Scientist: The target is a TrkA C-terminal domain-containing protein from Dinoroseobacter, possibly just one domain of it. The site spans a loop, the strand that follows it and a neighboring helix.

The target sequence is MTLPETFPAGKVSGLDLPRDTRPVARIRDGVEALADPETELCPGDCLLLAGTPDALETAAKALKDA

The starting antibody Fv is VH: QVQLQESGPGLVKPSETLSLTCTVSGGSIKRGVRFWGWIRQPPGKGLEWIGSIYGISTTFYNPSLKSRVTISVDTSKNQFSLKMNSMTAADTAVYYCARLSTVINPETGGVTSTYFEYWGQGTLVTVSS VL: QSALTQPPSVSGAPGQRVAISCTGSSAQIGDDNPVHWYQQLPRTAPKLLIYGNKERASGVPDRFSGSQSGTSASLVITGLQPEDEADYFCQSYDDNTDAEVFGTGTKVTVL

Colleague: Every structure and binding outcome here is a prediction from modeled complexes, not a measurement. H: and L: mark the antibody's heavy and light chains, each numbered sequentially, and unprefixed residues belong to the target.

Scientist: The first candidate is H:Arg31Trp + H:Tyr54Asn + H:Leu100Phe. In CDR-H2, H:Tyr54 hydrogen-bonds to the Asp16 backbone and rests against Pro18, Thr58 and Ala62. H:Arg31 grazes Pro8, and H:Leu100 grazes Asp16. Is predicted binding preserved, improved or reduced?

Colleague: Reduced, and the model cannot place the antibody reliably. Losing the tyrosine's contacts is a plausible cause, but the three mutations cannot be separated. The starting design remains the incumbent, our best so far.

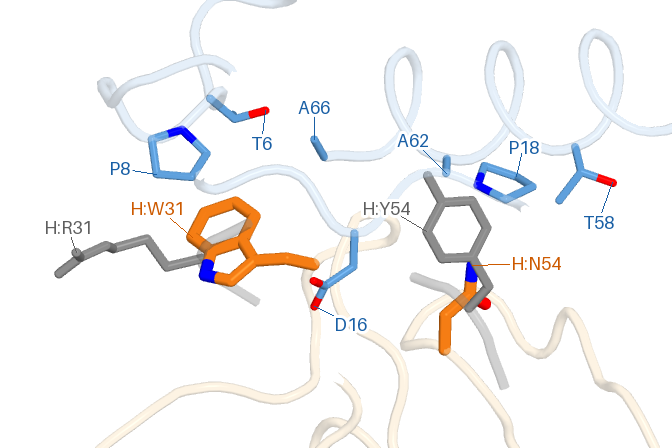
H:Tyr54Asn and H:Arg31Trp near Pro8, Asp16, Pro18 and Ala62, with old side chains gray, new ones orange and target residues blue. The close-ups each come from a single predicted structure, whose polar contacts are dashed; the description keeps to bonds found in a majority of the models.

Scientist: In CDR-H1, H:Phe35 lies against Asp16 and Leu17. Which way does H:Phe35Gly shift predicted affinity?

Colleague: Downward, with no dependable pose. Glycine probably leaves a gap where the ring covers the target's loop.

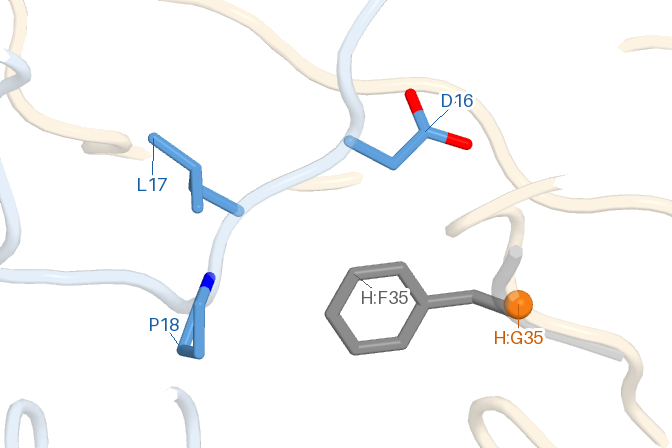
H:Phe35Gly, overlaid on the incumbent's pose, beside Asp16, Leu17 and Pro18.

Scientist: In CDR-H3, H:Val111 contacts Leu17, Pro18 and Arg19 and pairs its backbone with Asp20 and Thr21. Does H:Val111Thr compromise modeled binding?

Colleague: No, it's a predicted improvement and becomes the incumbent. The contacts are unchanged, so they don't explain the gain. Threonine keeps the branched shape that favors strands, and its hydroxyl may suit these polar surroundings.

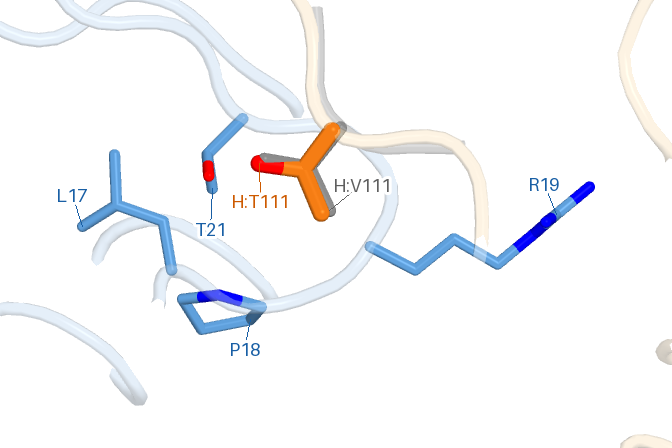
H:Val111Thr with Leu17, Pro18, Arg19 and Thr21.

Scientist: H:Ile56 sits against Asp65 on the helix. What happens to predicted binding with H:Ile56Asp?

Colleague: It is reduced. H:Val33 gains contact with Ala66 and H:Phe35 with Pro18, but the new carboxylate lies close to Asp65, and the two probably repel.

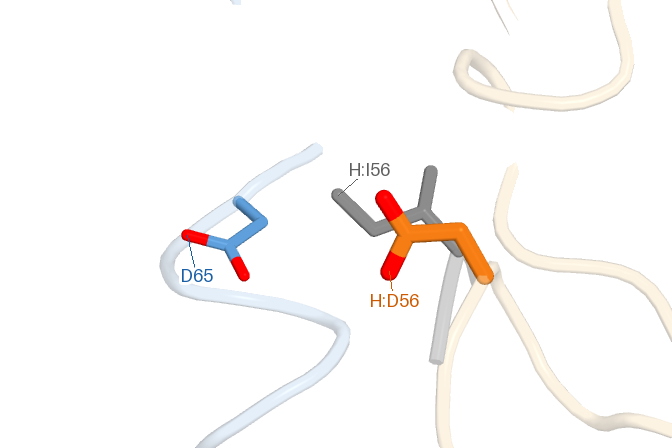
H:Ile56Asp beside Asp65.

Scientist: H:Val33 nestles against Ala62 and Leu63. Predict the direction of affinity after H:Val33Ala.

Colleague: Upward; affinity likely rises, and this is the new incumbent. Alanine keeps both contacts, while H:Arg31 and H:Thr102 gain hydrogen bonds to the backbones of Thr6 and Leu17, respectively. A smaller nonpolar group may let the loops settle closer.

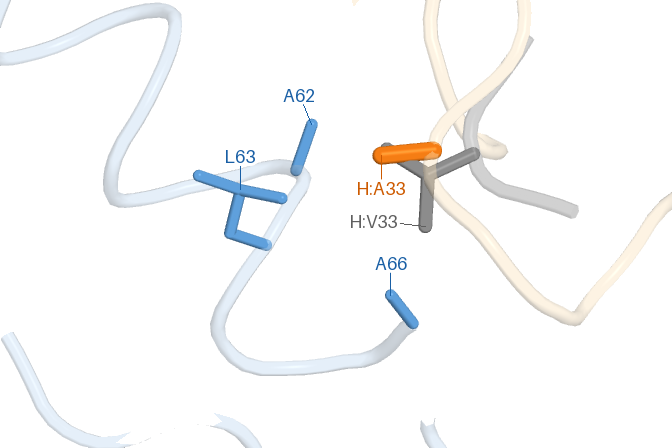
H:Val33Ala with Ala62, Leu63 and Ala66.

Scientist: H:Arg34 hydrogen-bonds to the Gly14 backbone and forms a salt bridge with Asp16. H:Tyr54 bridges loop and helix, and L:Asp95 pairs with Arg19. Does H:Arg34Leu + H:Tyr54Ser + L:Asp95Ser compromise the predicted binding?

Colleague: Yes, severely, and no trustworthy pose emerges. Removing both salt bridges along with the tyrosine probably costs too much, though each mutation's share is unknown.

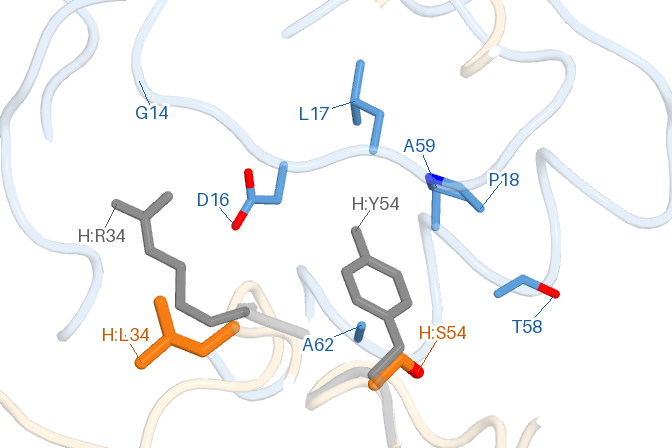
H:Tyr54Ser and H:Arg34Leu, overlaid on the incumbent's pose, near Gly14, Asp16, Pro18 and Ala62.

Scientist: H:Gly109 only brushes Arg22. Is modeled binding preserved, improved or reduced after H:Gly109Ser?

Colleague: Preserved, so the incumbent stays. Serine hydrogen-bonds to Arg22 through its backbone, but a bond at this edge may do little more than replace one with water.

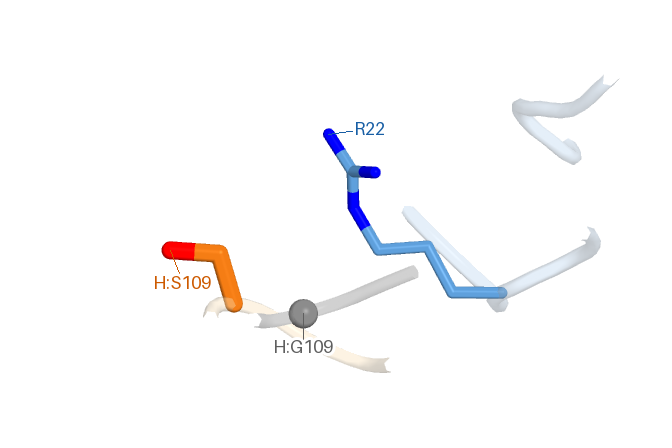
H:Gly109Ser beside Arg22.

Scientist: L:Asp98, in CDR-L3, has no stable contact with the target. Where does L:Asp98Ser send predicted affinity?

Colleague: In neither direction, and it isn't kept. Serine makes no stable contact either. Arg19 trades L:Asp95 for a salt bridge with L:Glu100 and a hydrogen bond with H:Thr114, while H:Arg31 loses its bond to Thr6. These exchanges may roughly cancel.

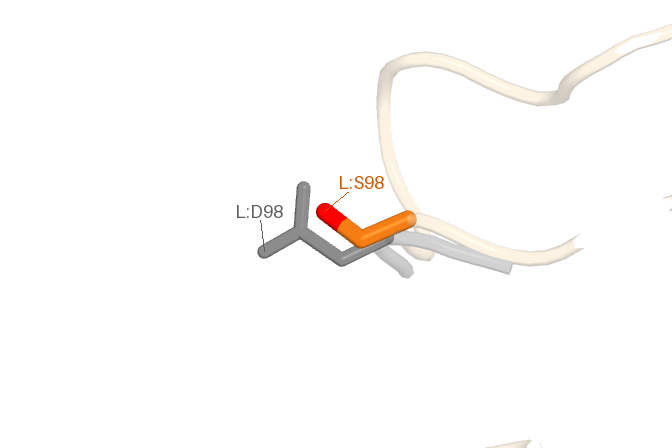
L:Asp98Ser, with no target residue close enough to draw.

Scientist: Back to H:Arg34, which holds Gly14 and Asp16. Does H:Arg34Gly alone compromise binding in the model?

Colleague: Yes, it does. Glycine scarcely reaches Asp16. H:Arg99 takes up a salt bridge there and H:Thr111 bonds to the Leu17 backbone, but H:Thr102 loses hydrogen bonds to Asp16 and Leu17, and H:Ala33 leaves Leu63. The arginine seems to organize this patch as well as supply charge.

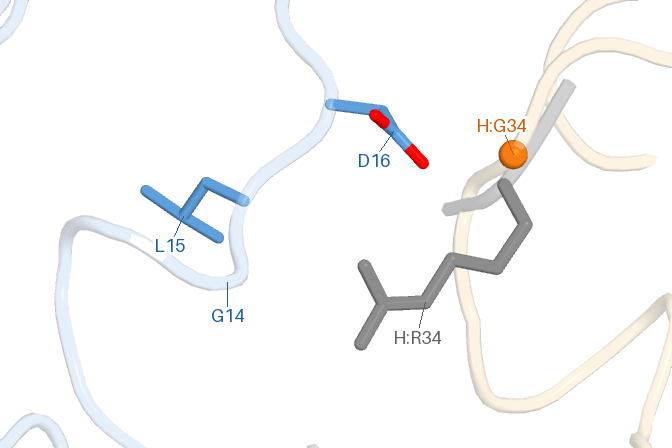
H:Arg34Gly with Gly14, Leu15 and Asp16.

Scientist: H:Thr58 leans on the target's own Thr58. How does predicted binding fare with H:Thr58Lys?

Colleague: It is preserved, leaving the incumbent in place. Lysine makes the same contact, and its charged tip can presumably stay in solvent.

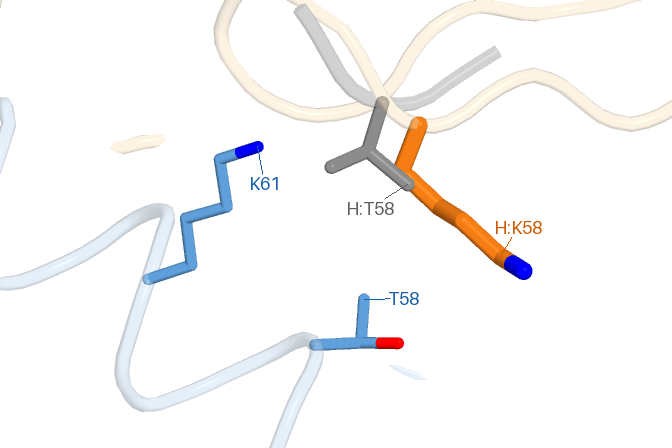
H:Thr58Lys near the target's Thr58 and Lys61.

Scientist: H:Tyr54 bonds to the Asp16 backbone and contacts Asp16, Pro18, Thr58 and Ala62. Which way is affinity expected to move with H:Tyr54Phe?

Colleague: Sharply downward, with no reliable pose. Only the hydroxyl is removed, so its hydrogen bond is probably a key anchor. That fits the asparagine and serine candidates too, since neither residue has tyrosine's reach.

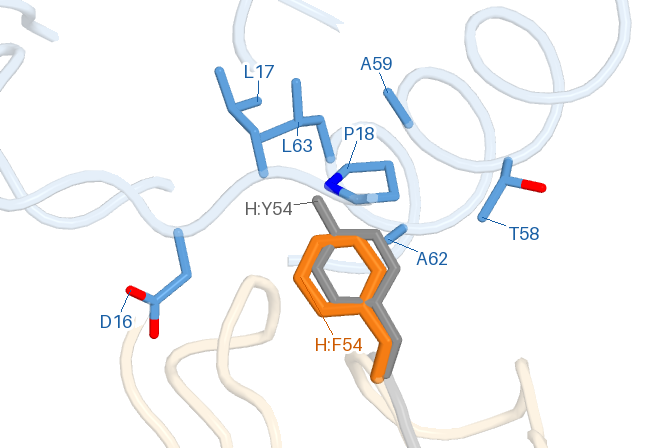
H:Tyr54Phe among Asp16, Pro18, Thr58 and Ala62.

Scientist: In the incumbent, H:Ile56 and H:Ser113 make no lasting target contact, and H:Gly110 skims Thr21 and Arg22. Does H:Ile56Leu + H:Gly110Val + H:Ser113Gly compromise predicted binding?

Colleague: No, it's an improvement in the model, and all three carry forward. H:Leu56 meets Asp65, H:Val110 lies against Asp20 and Arg22, and H:Gly113 just reaches Arg19. The added packing may outweigh losing the H:Thr102 bond to Leu17 and the L:Asp95 salt bridge, but no single mutation can take the credit.

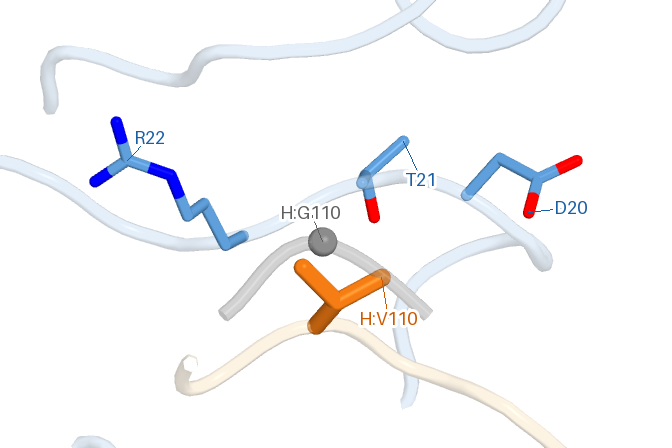
H:Gly110Val with Asp20, Thr21 and Arg22.

Scientist: H:Gly32 lightly touches Pro8 and Ala66, H:Ala33 rests on Ala62, and H:Ser101 grazes Asp16. Is predicted binding preserved, improved or reduced following H:Gly32Ser + H:Ala33Ser + H:Ser101Thr?

Colleague: Greatly reduced. H:Ser32 hydrogen-bonds to the backbones of Ala62 and Ala66 and contacts Asp65, but H:Ser33 is off Ala62, only skimming Leu15, Asp16 and Leu63. H:Thr101 still grazes Asp16. A hydroxyl in a nonpolar spot or the loss of glycine's flexibility could be responsible.

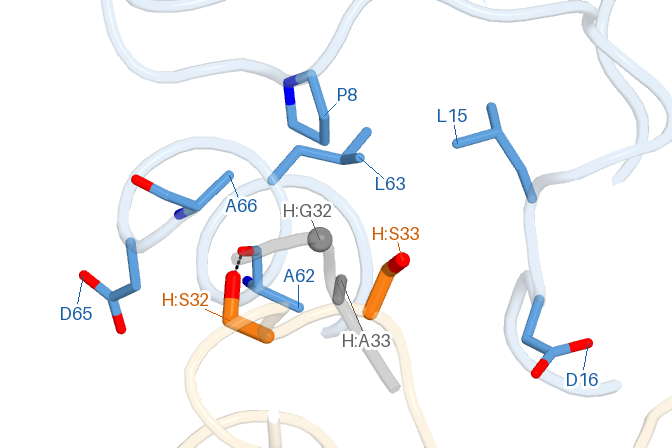
H:Ala33Ser and H:Gly32Ser near Leu15, Ala62, Leu63 and Ala66.

Scientist: H:Thr58 now makes only glancing contact with Thr58 and Lys61. Predict the affinity shift for H:Thr58Asp.

Colleague: Downward; affinity likely drops. Aspartate contacts Thr58 and forms a salt bridge with Lys61, while H:Phe35 loses Leu17. Since lysine is tolerated here, charge pairing with Lys61 seems to count for little, perhaps less than the packing lost.

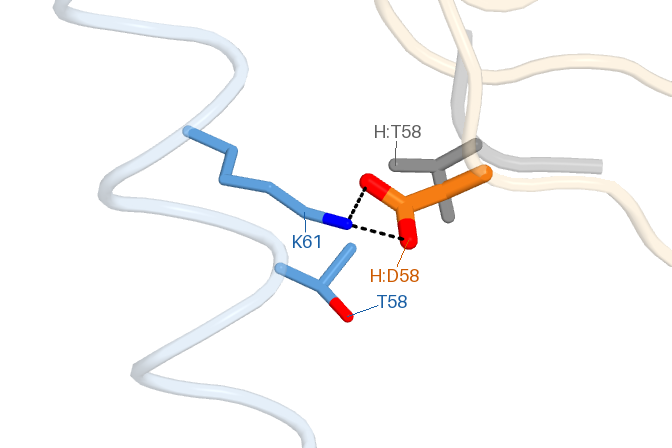
H:Thr58Asp with the target's Thr58 and Lys61.

Scientist: H:Asn105, in CDR-H3, has no persistent target contact. Does H:Asn105Asp compromise modeled binding?

Colleague: No, it matches the incumbent, which stays. Aspartate also remains clear of the target, probably too distant for its charge to matter.

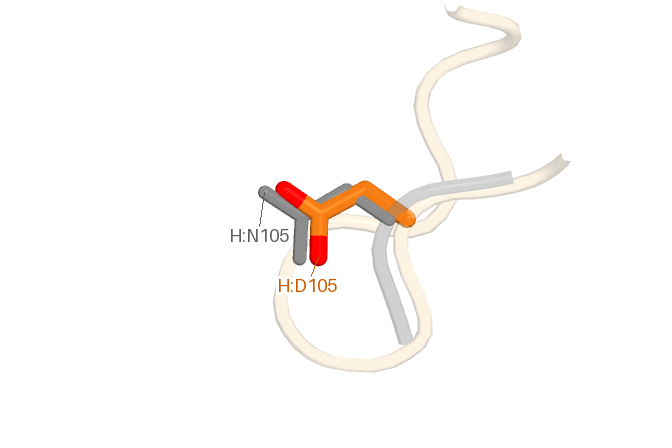
H:Asn105Asp, with no target residue within drawing range.

Scientist: H:Gly113 sits in faint contact with Arg19. What does H:Gly113Arg do to predicted binding?

Colleague: It reduces it greatly. The new arginine presses against Arg19, bringing positive charges together. H:Thr112 and L:Tyr93 lose Arg19, and H:Val110 loses Arg22. Repulsion and crowding probably outweigh new H:Thr111 hydrogen bonds to Thr21 and the restored L:Asp95 salt bridge.

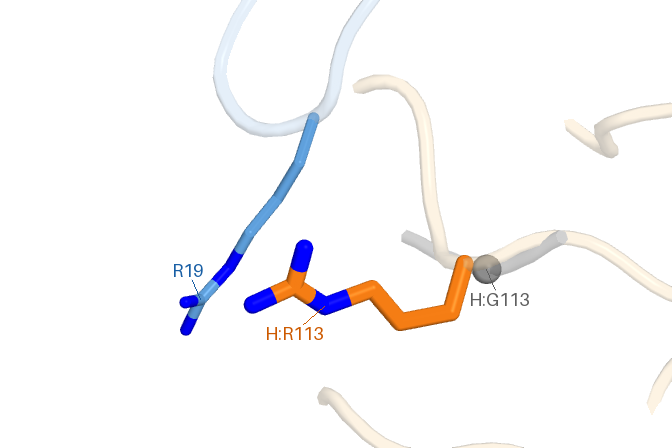
H:Gly113Arg beside Arg19.

Scientist: H:Phe35 covers Asp16 and Leu17, H:Gly109 brushes Thr21, Arg22 and Pro23, and H:Gly113 brushes Arg19. Which way does H:Phe35Pro + H:Gly109Leu + H:Gly113Asn move predicted affinity?

Colleague: Steeply downward. H:Pro35 keeps only Asp16, H:Leu109 reaches Val12, Pro23, Ala35, Asp36 and Pro37, and H:Asn113 hardly meets Arg19. CDR-H1 gains contacts with Thr6 and Ala66, but H:Arg34 loses its bond to Gly14, and H:Tyr54 loses both its Asp16 bond and Thr58. Whichever mutation is responsible, peripheral contacts apparently cannot replace those anchors.

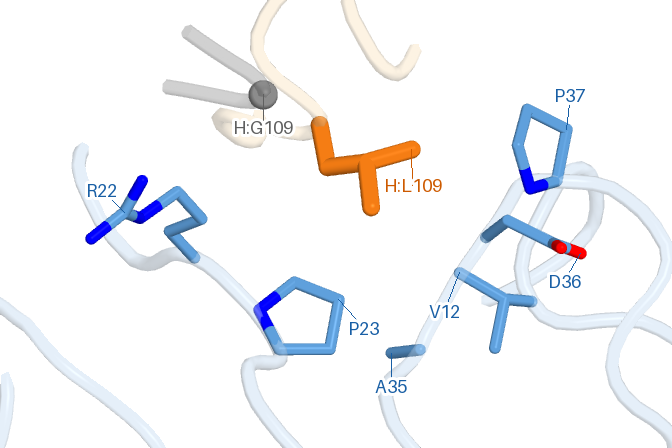
H:Gly109Leu among Val12, Arg22, Pro23, Ala35, Asp36 and Pro37.

Scientist: H:Gly32 skims Pro8 and Ala66, H:Thr108 skims Arg22, and L:Tyr93 lies against Arg19. Does H:Gly32Asn + H:Thr108Ile + L:Tyr93Ala compromise predicted binding?

Colleague: Yes, it does. H:Asn32 grazes Pro8 and Gly14, H:Ile108 grazes Arg22, and L:Ala93 scarcely reaches Arg19, although L:Asp95 regains its salt bridge. Losing the ring against Arg19 is a plausible cause, as is replacing the glycine.

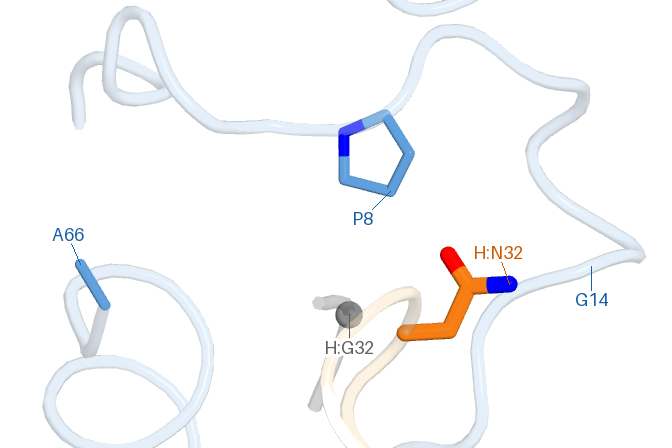
H:Gly32Asn near Pro8, Gly14 and Ala66.

Scientist: Which design comes out best overall?

Colleague: The one carrying H:Val33Ala + H:Ile56Leu + H:Gly110Val + H:Val111Thr + H:Ser113Gly. It is predicted to bind far better than the start, with moderate confidence in the modeled interface.

Its sequence is VH: QVQLQESGPGLVKPSETLSLTCTVSGGSIKRGARFWGWIRQPPGKGLEWIGSIYGLSTTFYNPSLKSRVTISVDTSKNQFSLKMNSMTAADTAVYYCARLSTVINPETGVTTGTYFEYWGQGTLVTVSS VL: QSALTQPPSVSGAPGQRVAISCTGSSAQIGDDNPVHWYQQLPRTAPKLLIYGNKERASGVPDRFSGSQSGTSASLVITGLQPEDEADYFCQSYDDNTDAEVFGTGTKVTVL

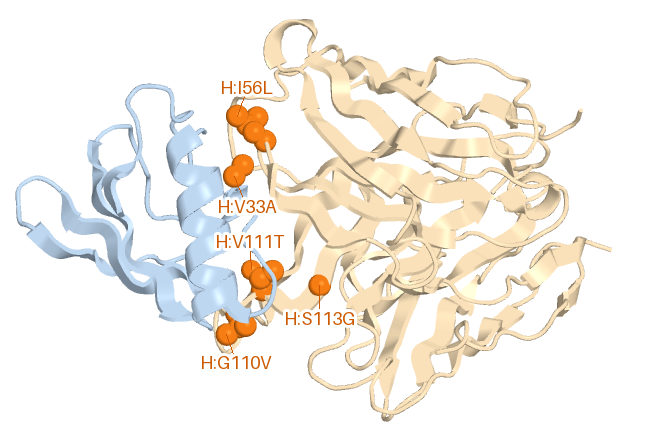
The final complex, with the target pale blue, the binder pale orange and side chains that differ from the start as orange spheres.

Scientist: So what does this target want from a binder?

Colleague: The predictions favor a firm hold on the loop around Asp16. That means H:Tyr54 with its hydroxyl, H:Arg34 reaching Gly14 and Asp16, and the H:Phe35 ring over Asp16 and Leu17, with H:Thr102 adding hydrogen bonds. Against the helix, they favor small, nonpolar H:Ala33 and an uncharged residue such as H:Leu56. Along the strand, they favor H:Thr111 pairing backbone to backbone, with H:Val110 and H:Gly113 supported as part of a combination. Arg19 is held by H:Thr112, H:Thr114, L:Tyr93 and L:Glu100, though its acidic partner can vary.

The predictions argue against putting an acid beside Asp65, crowding Arg19 with another arginine or stripping the anchoring side chains. Replacing H:Gly32 also looks risky, though that evidence comes only from combinations. Above all, they favor keeping the central contacts intact over adding a salt bridge or extra packing at the rim.